The target was the ribosomal processing cysteine protease Prp from Anaerovibrio.

Target sequence: MRRDRQKVDGGIEITVYRNKEDRIFGYTVAGHHGQRGSSIVCAGVSVLAQTTLKGLGEHLMRLHNLSRSNPDSLSAYLKYKVAPGDLQVRLTTDLDDITDALLETMLIGLYDIYDERIRENDLDGVHIFEIQQDQEV

Starting minibinder sequence: SSLSITILFILPPGGPPYEALRKGKPPRSPEDAVERLLRYLDQYGDDPRARRIRELLERARRGEMTIEDFEEIKRLLRELAS

A model of the two together, with the target as the first chain:
């Protein structure tokens, strides 16, 4: 029996990049959920992903004694793009326990959102992909 | 730097919940990821898009998957789920 399902605008695709040691060094979030990204799912994913980016930035600034008066100095360690429906984050420096904790915690939250969408039969909801790729350090 | 990638784990649209998968073996195994996706695709039979994903997964098994191949898999999975 075909079930009526609630259609929403596109879905949110999350890709997590791991190195050969199975540690996360980057992630992307693309697309929208709901009308023009106004859904609570979009907000939840956005908060997790953007807060993690801010945490990485704060950590790296402290770790490398970077001056807040020269914001371009962070770009040696962390590359990112923030745009509507397109968030890209990549660490270009050695990973440590703090980067691991921030990124794995973000991923735990994203898995929880994915499971909630499955429980709600939202087939266009959240997709999570993890791939192994070489990190450019 | 090579553009080749390895698929470690996939939570496809409408697939099994992550909570169920985590109670078993560690989910980040390339062999298991390909096997799980192949089983997920069984529901679509001979659909041309599913057949194409199976072809791309054979490249992954040989360590030959590119980022372009991976992007195609993502697109096809979204189309199958819609």
């Amino acid at each position: 029996m075909r079930r009526d399902r609630q259609k929403v605008d596109g879905g949110i695709e999350i890709t997590v990049y791991r190195n050969k040691e199975d540690r996360i060094f980057g992630y992307t979030v693309a697309g929208h959920h709901g009308q023009r990204g106004s859904s609570i799912v979009c907000a939840g994913v956005s908060v997790l992903a953007q807060t993690t980016l801010k945490g990485l930035g704060e950590h790296l600034m402290r770790l490398h004694n970077l001056s807040r008066s020269n914001p371009d100095s962070l770009s040696a360690y962390l590359k990112y793009k923030v745009a509507p429906g397109d968030l890209q984050v990549r660490l270009t420096t050695d990973l440590d326990d703090i980067t691991d904790a921030l990124l794995e915690t973000m991923l735990i939250g994203l898995y929880d959102i994915y499971d909630e969408r499955i429980r709600e039969n939202d087939l266009d909801g959240v997709h999570i992909f993890e791939i192994q790729q070489d990190q450019e350090v | 730097s090579s553009l080749s990638i390895t698929i470690l784990f996939i939570l496809p649209p409408g697939g099994p919940p992550y909570e169920a998968l985590r109670k078993g073996k560690p989910p980040r195994s390339p062999e298991d990821a390909v096997e799980r996706l192949l089983r997920y695709l069984d529901q679509y039979g001979d659909d041309p898009r599913a057949r194409r994903i199976r072809e791309l997964l054979e490249r992954a098994r040989r360590g030959e998957m590119t980022i372009e191949d991976f992007e195609e898999i993502k697109r096809l999975l979204r189309e199958l789920a819609s």

Every structure and every effect on binding described here was predicted by computer, not measured.

## Arg28 to Lys and Leu77 to Ile

The first candidate made two swaps in the starting binder, our initial template. Arg28, in a loop, formed a salt bridge with the target's Glu130, hydrogen-bonded to its Tyr111 and lay against its like-charged Arg18. Leu77, in the fourth helix, touched target Phe129.

The candidate ranked far lower and could not be placed reliably on the target. Lysine may have missed arginine's polar contacts, or branched isoleucine may have suited the helix less well; the two effects could not be separated.

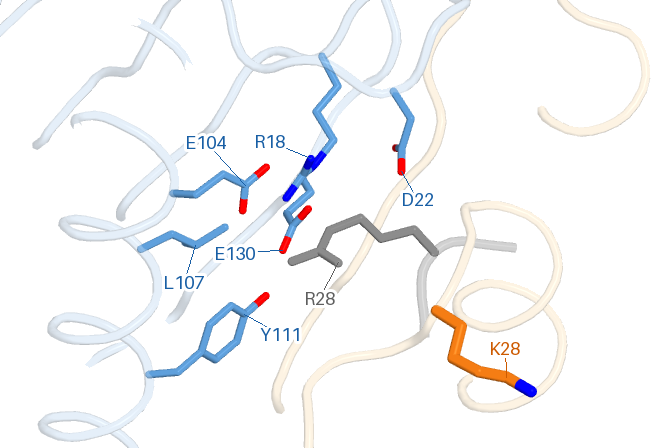
Arg28 to Lys, with the old side chain gray, the new one orange, and target residues including Arg18, Tyr111 and Glu130 blue. Each close-up shows one of several predicted models, with close polar atoms joined by dashes; a bond that most other predictions lack is treated as absent in the text.

## Tyr18 to Phe

Next, Tyr18 to Phe removed a hydroxyl from the binder's first helix. The tyrosine rested against target Tyr111, while its backbone hydrogen-bonded to target Asp115.

This was a poorer predicted binder, with no dependable pose. Neither contact obviously needed the hydroxyl, so they left the result unexplained.

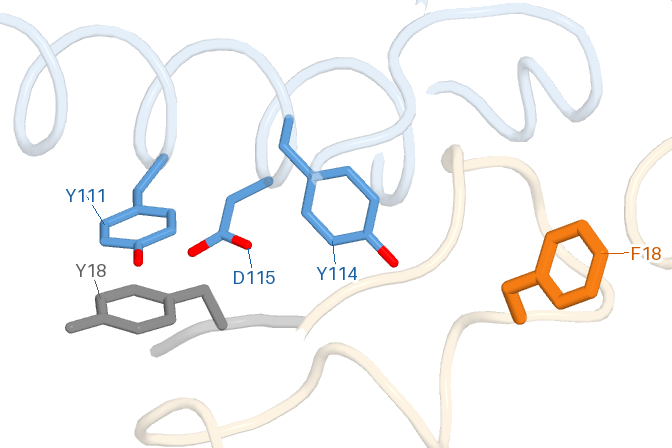
Tyr18 to Phe, laid onto the template's pose beside target Tyr111, Tyr114 and Asp115.

## Leu11 to Arg

Leu11 to Arg took us to the binder's first strand. The leucine touched the target's Tyr111, Tyr114 and Ile128, and paired with Ile128 backbone to backbone.

Predicted affinity was lower, and the binder's placement became uncertain. A long, charged side chain probably sat poorly in this largely nonpolar patch.

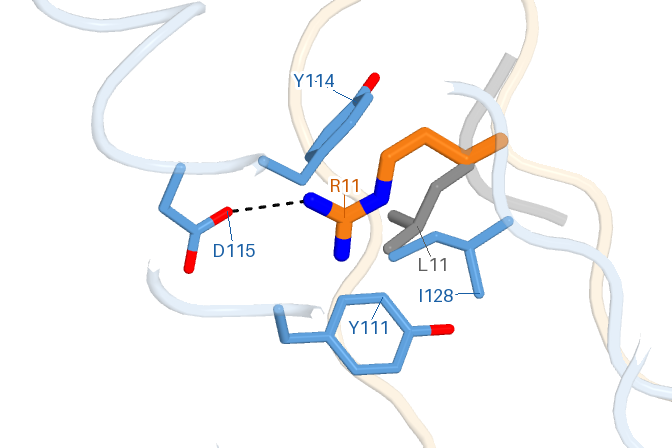
Leu11 to Arg, with target Tyr111, Tyr114, Asp115 and Ile128.

## Leu11 to Ala and Glu19 to Lys

Here Leu11 to Ala trimmed the same side chain, and Glu19 to Lys reversed a charge in the first helix. Glu19 had hydrogen-bonded through its backbone to target Asp115, bringing negative charges close together.

The pair outperformed the starting design in silico and became the template. Ala11 kept the backbone bond to Ile128 and the contact with Tyr114, while Lys19 only grazed Asp115. Less crowding, less repulsion or both could have been responsible, since neither swap was tried alone.

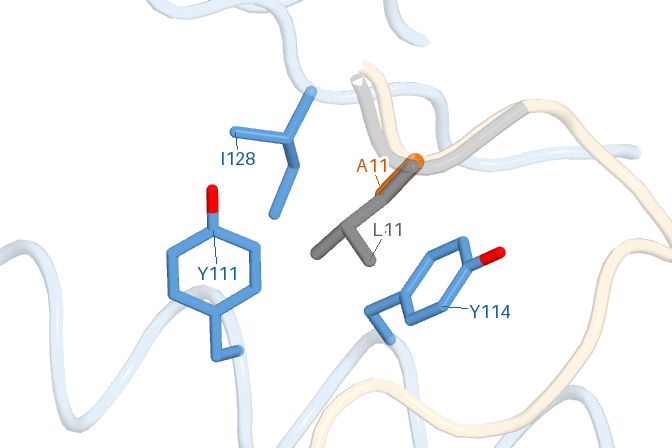
Leu11 to Ala, with target Tyr111, Tyr114 and Ile128.

## Gly15 to Ala

Gly15 to Ala added a methyl group in a binder loop, where glycine only brushed the target's Tyr114 and Ile118.

The candidate ranked lower. Alanine made the same glancing contacts, so the interface offered no explanation; perhaps the loop needed glycine's backbone freedom.

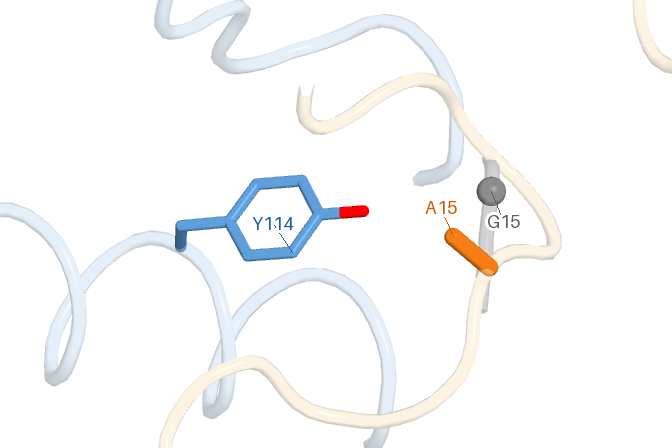
Gly15 to Ala, near target Tyr114.

## Ala11 to Pro

Back on the strand, Ala11 to Pro replaced the residue that touched target Tyr114 and paired with the backbone of target Ile128.

Predicted affinity was far lower, and no trustworthy pose emerged. Proline lacks the amide hydrogen used in strand pairing and restricts the backbone, so it probably disrupted the link to Ile128.

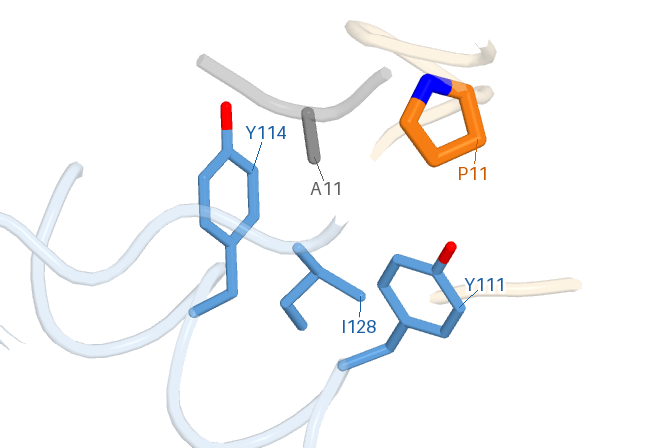
Ala11 to Pro, laid onto the template's pose with target Tyr111, Tyr114 and Ile128.

## Pro16 to Ser

Pro16 to Ser altered a binder loop residue whose backbone hydrogen-bonded to target Tyr114.

This candidate underperformed in silico. Ser16 made no lasting contact, and the binder's Ile5, Pro13 and Tyr18 lost their respective contacts with target Gln133, His127 and Asp115. New hydrogen bonds from binder Tyr40 and Tyr44 to target Asp124 did not compensate. Proline's rigidity had probably helped hold the loop and its neighbors in place.

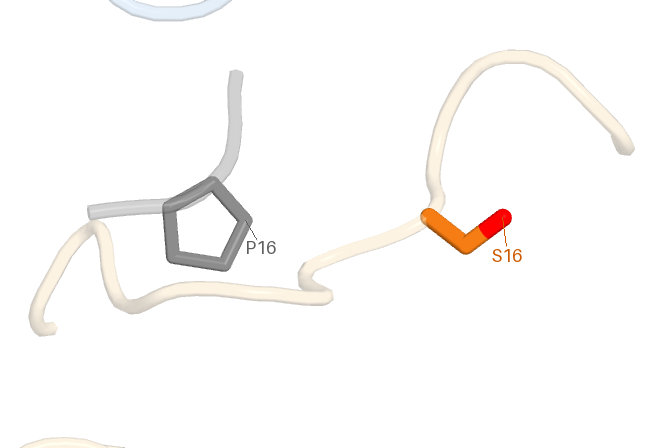
Pro16 to Ser, with the old binder laid onto the new pose and no target residue near enough to draw.

## Lys74 to Val

In the binder's fourth helix, Lys74 to Val replaced a residue that hydrogen-bonded to target Thr15 and lay against target Phe129.

The result was a far poorer predicted binder with no reliable placement. Valine's short side chain cannot form hydrogen bonds, so the link to Thr15 was probably lost.

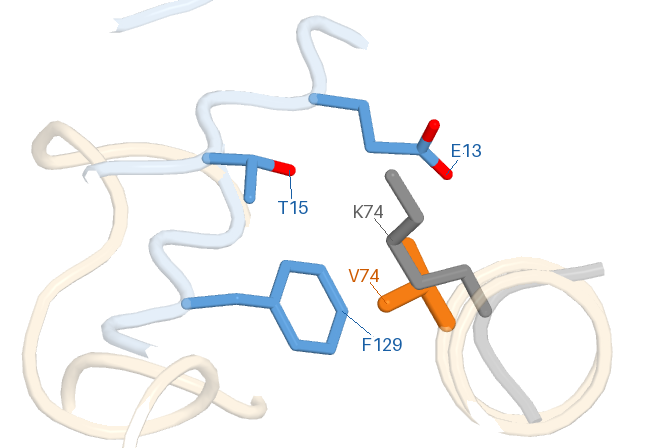
Lys74 to Val, laid onto the template's pose with target Glu13, Thr15 and Phe129.

## Phe9 to Asn

Phe9 to Asn exchanged a ring for a small amide on the binder's first strand. The phenylalanine touched the target's Tyr111 and Glu130 and paired with the Glu130 backbone.

The candidate ranked higher and became the template. Asn9 preserved the contacts with Glu130 and now hydrogen-bonded to Tyr111. That tyrosine has a hydroxyl as well as a ring, and from this position a polar partner apparently suited it better.

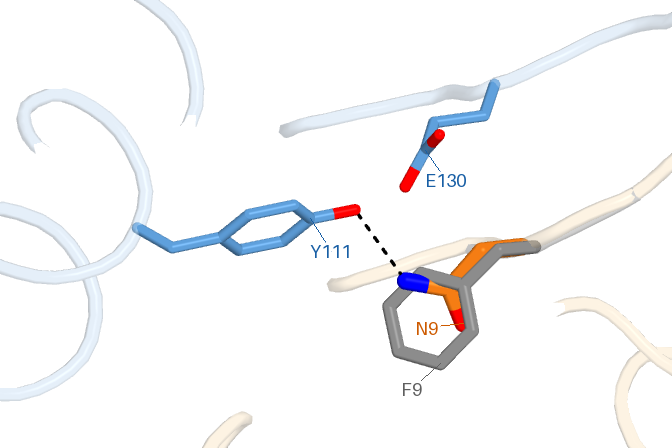
Phe9 to Asn, with target Tyr111 and Glu130.

## Lys74 to Leu

Lys74 to Leu revisited the fourth helix. In this template, the lysine touched the target's Glu13 and Phe129 and still hydrogen-bonded to its Thr15.

Predicted affinity was far lower, and the pose was unresolved. Leucine suits helices better than valine does, so their shared outcome pointed to the loss of lysine's charged, hydrogen-bonding tip.

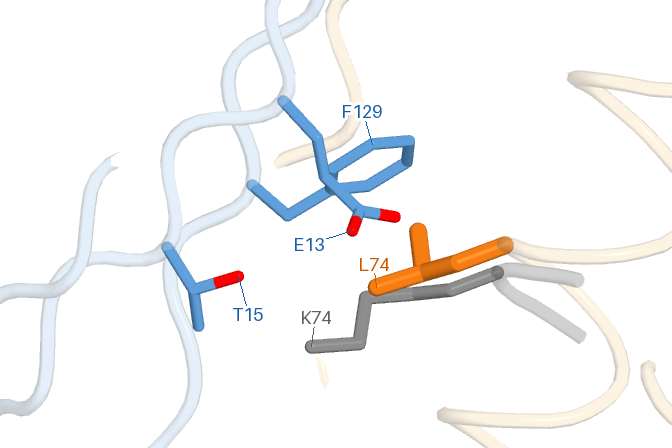
Lys74 to Leu, with target Glu13, Thr15 and Phe129.

## Phe70 to Gln

One helical turn away, Phe70 to Gln removed a binder ring that nestled against the target's Thr15, Phe129 and Ile131.

The candidate underperformed by a wide margin in silico, without a convincing pose. A flexible polar side chain probably could not replace the ring on this mostly hydrophobic surface.

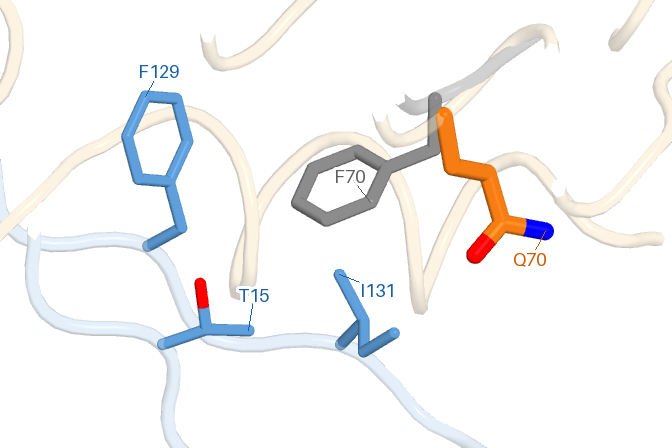
Phe70 to Gln, laid onto the template's pose with target Thr15, Phe129 and Ile131.

## Phe70 to Ala

Phe70 to Ala left just a methyl group where the ring had met those same target residues.

It ranked far lower than the template, and its placement was uncertain. Together with glutamine, it suggested that the position needed both bulk and hydrophobic character.

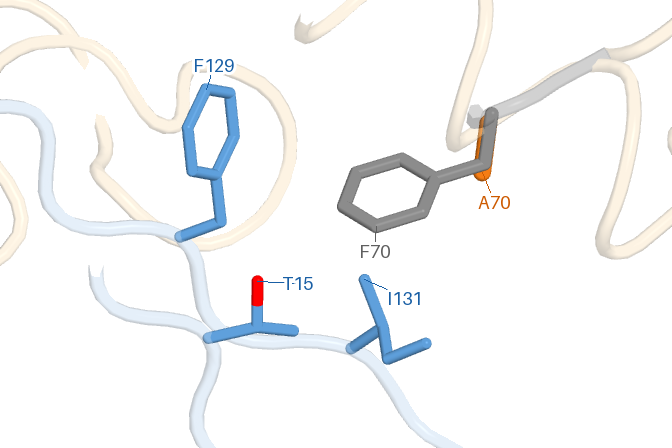
Phe70 to Ala, laid onto the template's pose with target Thr15, Phe129 and Ile131.

## Ile7 to Tyr and Leu8 to Asn

Ile7 to Tyr and Leu8 to Asn changed neighbors on the binder's first strand. Ile7 only skimmed the target's Glu130 and Ile131. Leu8 touched its Arg18, Glu130, Ile131 and Gln132 and made a backbone bond with Glu130.

This was a far poorer predicted binder, with no credible pose. Losing leucine's packing was a plausible cause, but the bulky tyrosine could also have contributed.

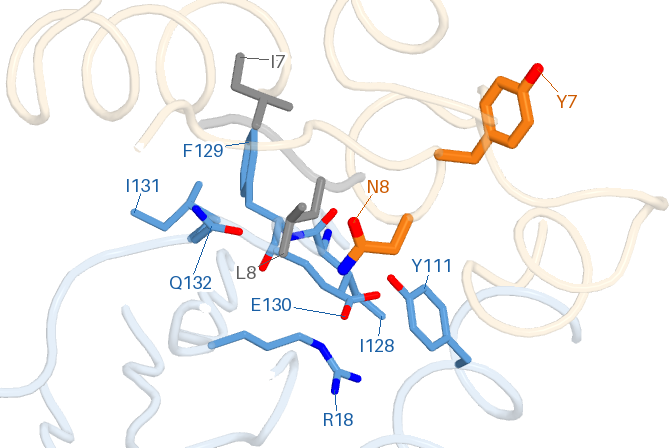
Ile7 to Tyr and Leu8 to Asn, laid onto the template's pose with target residues including Arg18, Glu130, Ile131 and Gln132.

## Leu21 to Met

Leu21 to Met changed a residue in the binder's first helix that had no consistent contact with the target.

Predicted affinity was higher, and the swap joined the template. Met21 reached target Tyr114, and binder Pro13 gained contact with target Leu123. A backbone bond that Lys19 had by then formed with target Asp115 was lost. Methionine's longer, unbranched chain probably spanned a gap that leucine could not.

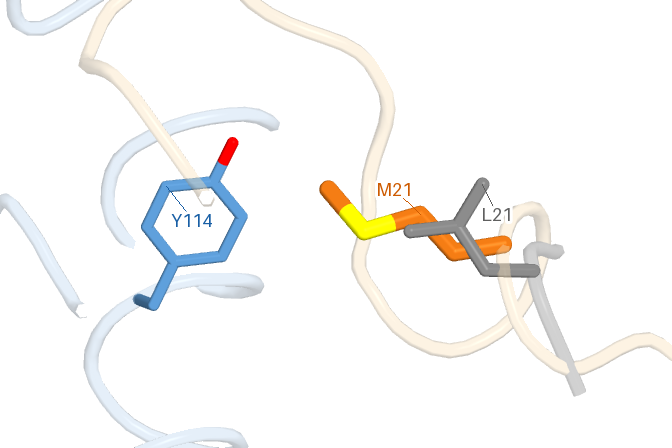
Leu21 to Met, beside target Tyr114.

## Ala11 to Glu

Ala11 to Glu put an acid on the binder's strand, where alanine now touched target Tyr114 and Ile128 and paired with the latter's backbone.

The candidate ranked far lower. Glu11 kept those contacts and added target Tyr111, but the binder shifted. Its Pro26 met Tyr111 while its Tyr18 lost that contact, Pro13 left target Leu123, and Pro16 lost its bond to Tyr114. As with arginine, this patch seemed to accommodate a long, charged side chain badly.

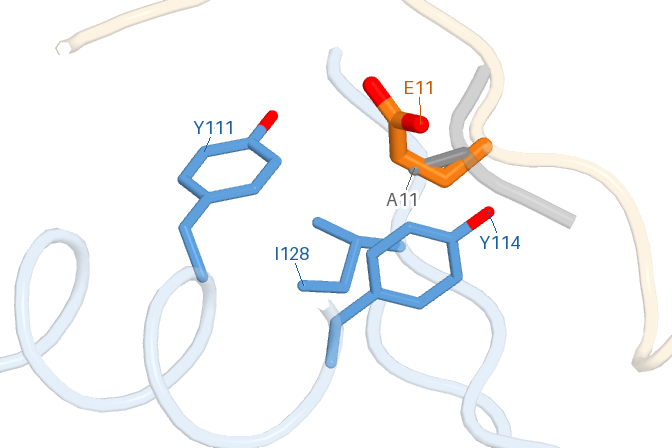
Ala11 to Glu, with target Tyr111, Tyr114 and Ile128.

## Asn9 to Ser

Asn9 to Ser shortened the binder strand residue that hydrogen-bonded to target Tyr111 and both touched and paired with target Glu130.

It underperformed in silico. Ser9 held on to Glu130 but lost the bond to Tyr111, and binder Met21 lost contact with target Tyr114. Serine was probably too short, which suggested that asparagine's advantage over both serine and phenylalanine lay in that hydrogen bond.

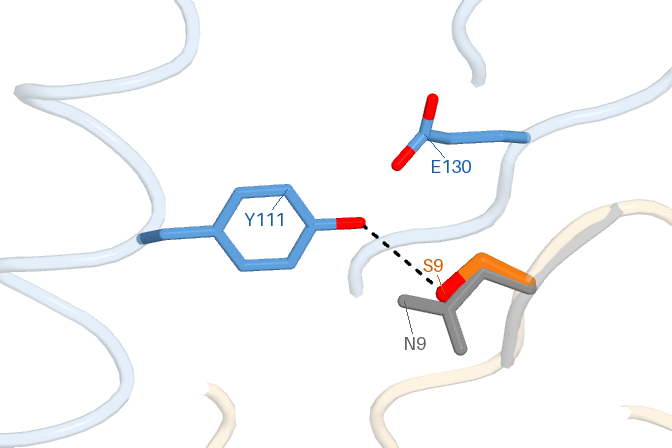
Asn9 to Ser, with target Tyr111 and Glu130.

## Ile7 to Glu

Ile7 to Glu placed a charge at a binder strand position that only lightly touched the target's Glu130 and Ile131.

Predicted affinity was far lower, and the binder could not be positioned with any certainty. Such faint contacts did not explain so large a drop. Isoleucine may have stabilized the strand itself, or Glu130 may have repelled the new acid.

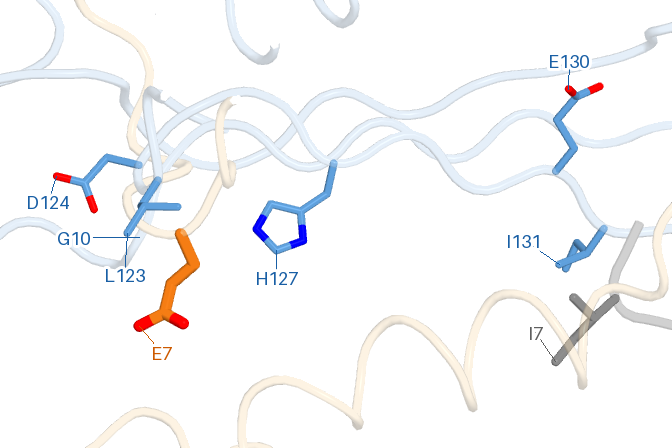
Ile7 to Glu, laid onto the template's pose with target residues including Glu130 and Ile131.

## The overall best and what the predictions favored

The best design carried Phe9 to Asn, Leu11 to Ala, Glu19 to Lys and Leu21 to Met. It ranked far higher than the start, and its interface was predicted with confidence.

Final sequence: SSLSITILNIAPPGGPPYKAMRKGKPPRSPEDAVERLLRYLDQYGDDPRARRIRELLERARRGEMTIEDFEEIKRLLRELAS

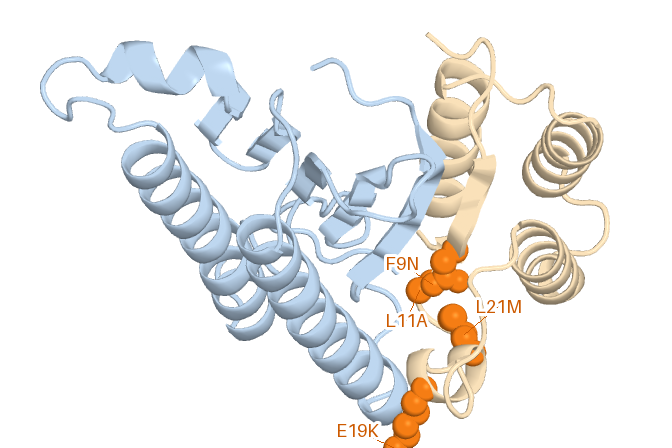
The whole final complex, with the target pale blue, the binder pale orange and the side chains that differ from the start as orange spheres.

So what did this target want? The predictions favored a binder strand whose residues 6, 8, 9 and 11 paired with the target's backbone at Gln132, Glu130 and Ile128. Along that strand they favored keeping hydrophobic Ile7 and Leu8, with an amide at 9 able to reach target Tyr111 and an uncharged residue at 11. Alanine did best there, though its gain came together with the removal of the binder's acid at 19, near target Asp115.

Around target Tyr114, they favored the binder's Gly15, Pro16 and Tyr18, plus a long, flexible nonpolar side chain at 21. Over target Thr15 and Phe129, they favored a large hydrophobic ring at binder position 70 and a hydrogen-bonding lysine at 74.

The single swaps most worth avoiding, by these predictions, were proline or glutamate at 11, glutamate at 7, a small or polar residue at 70, and a purely nonpolar one at 74.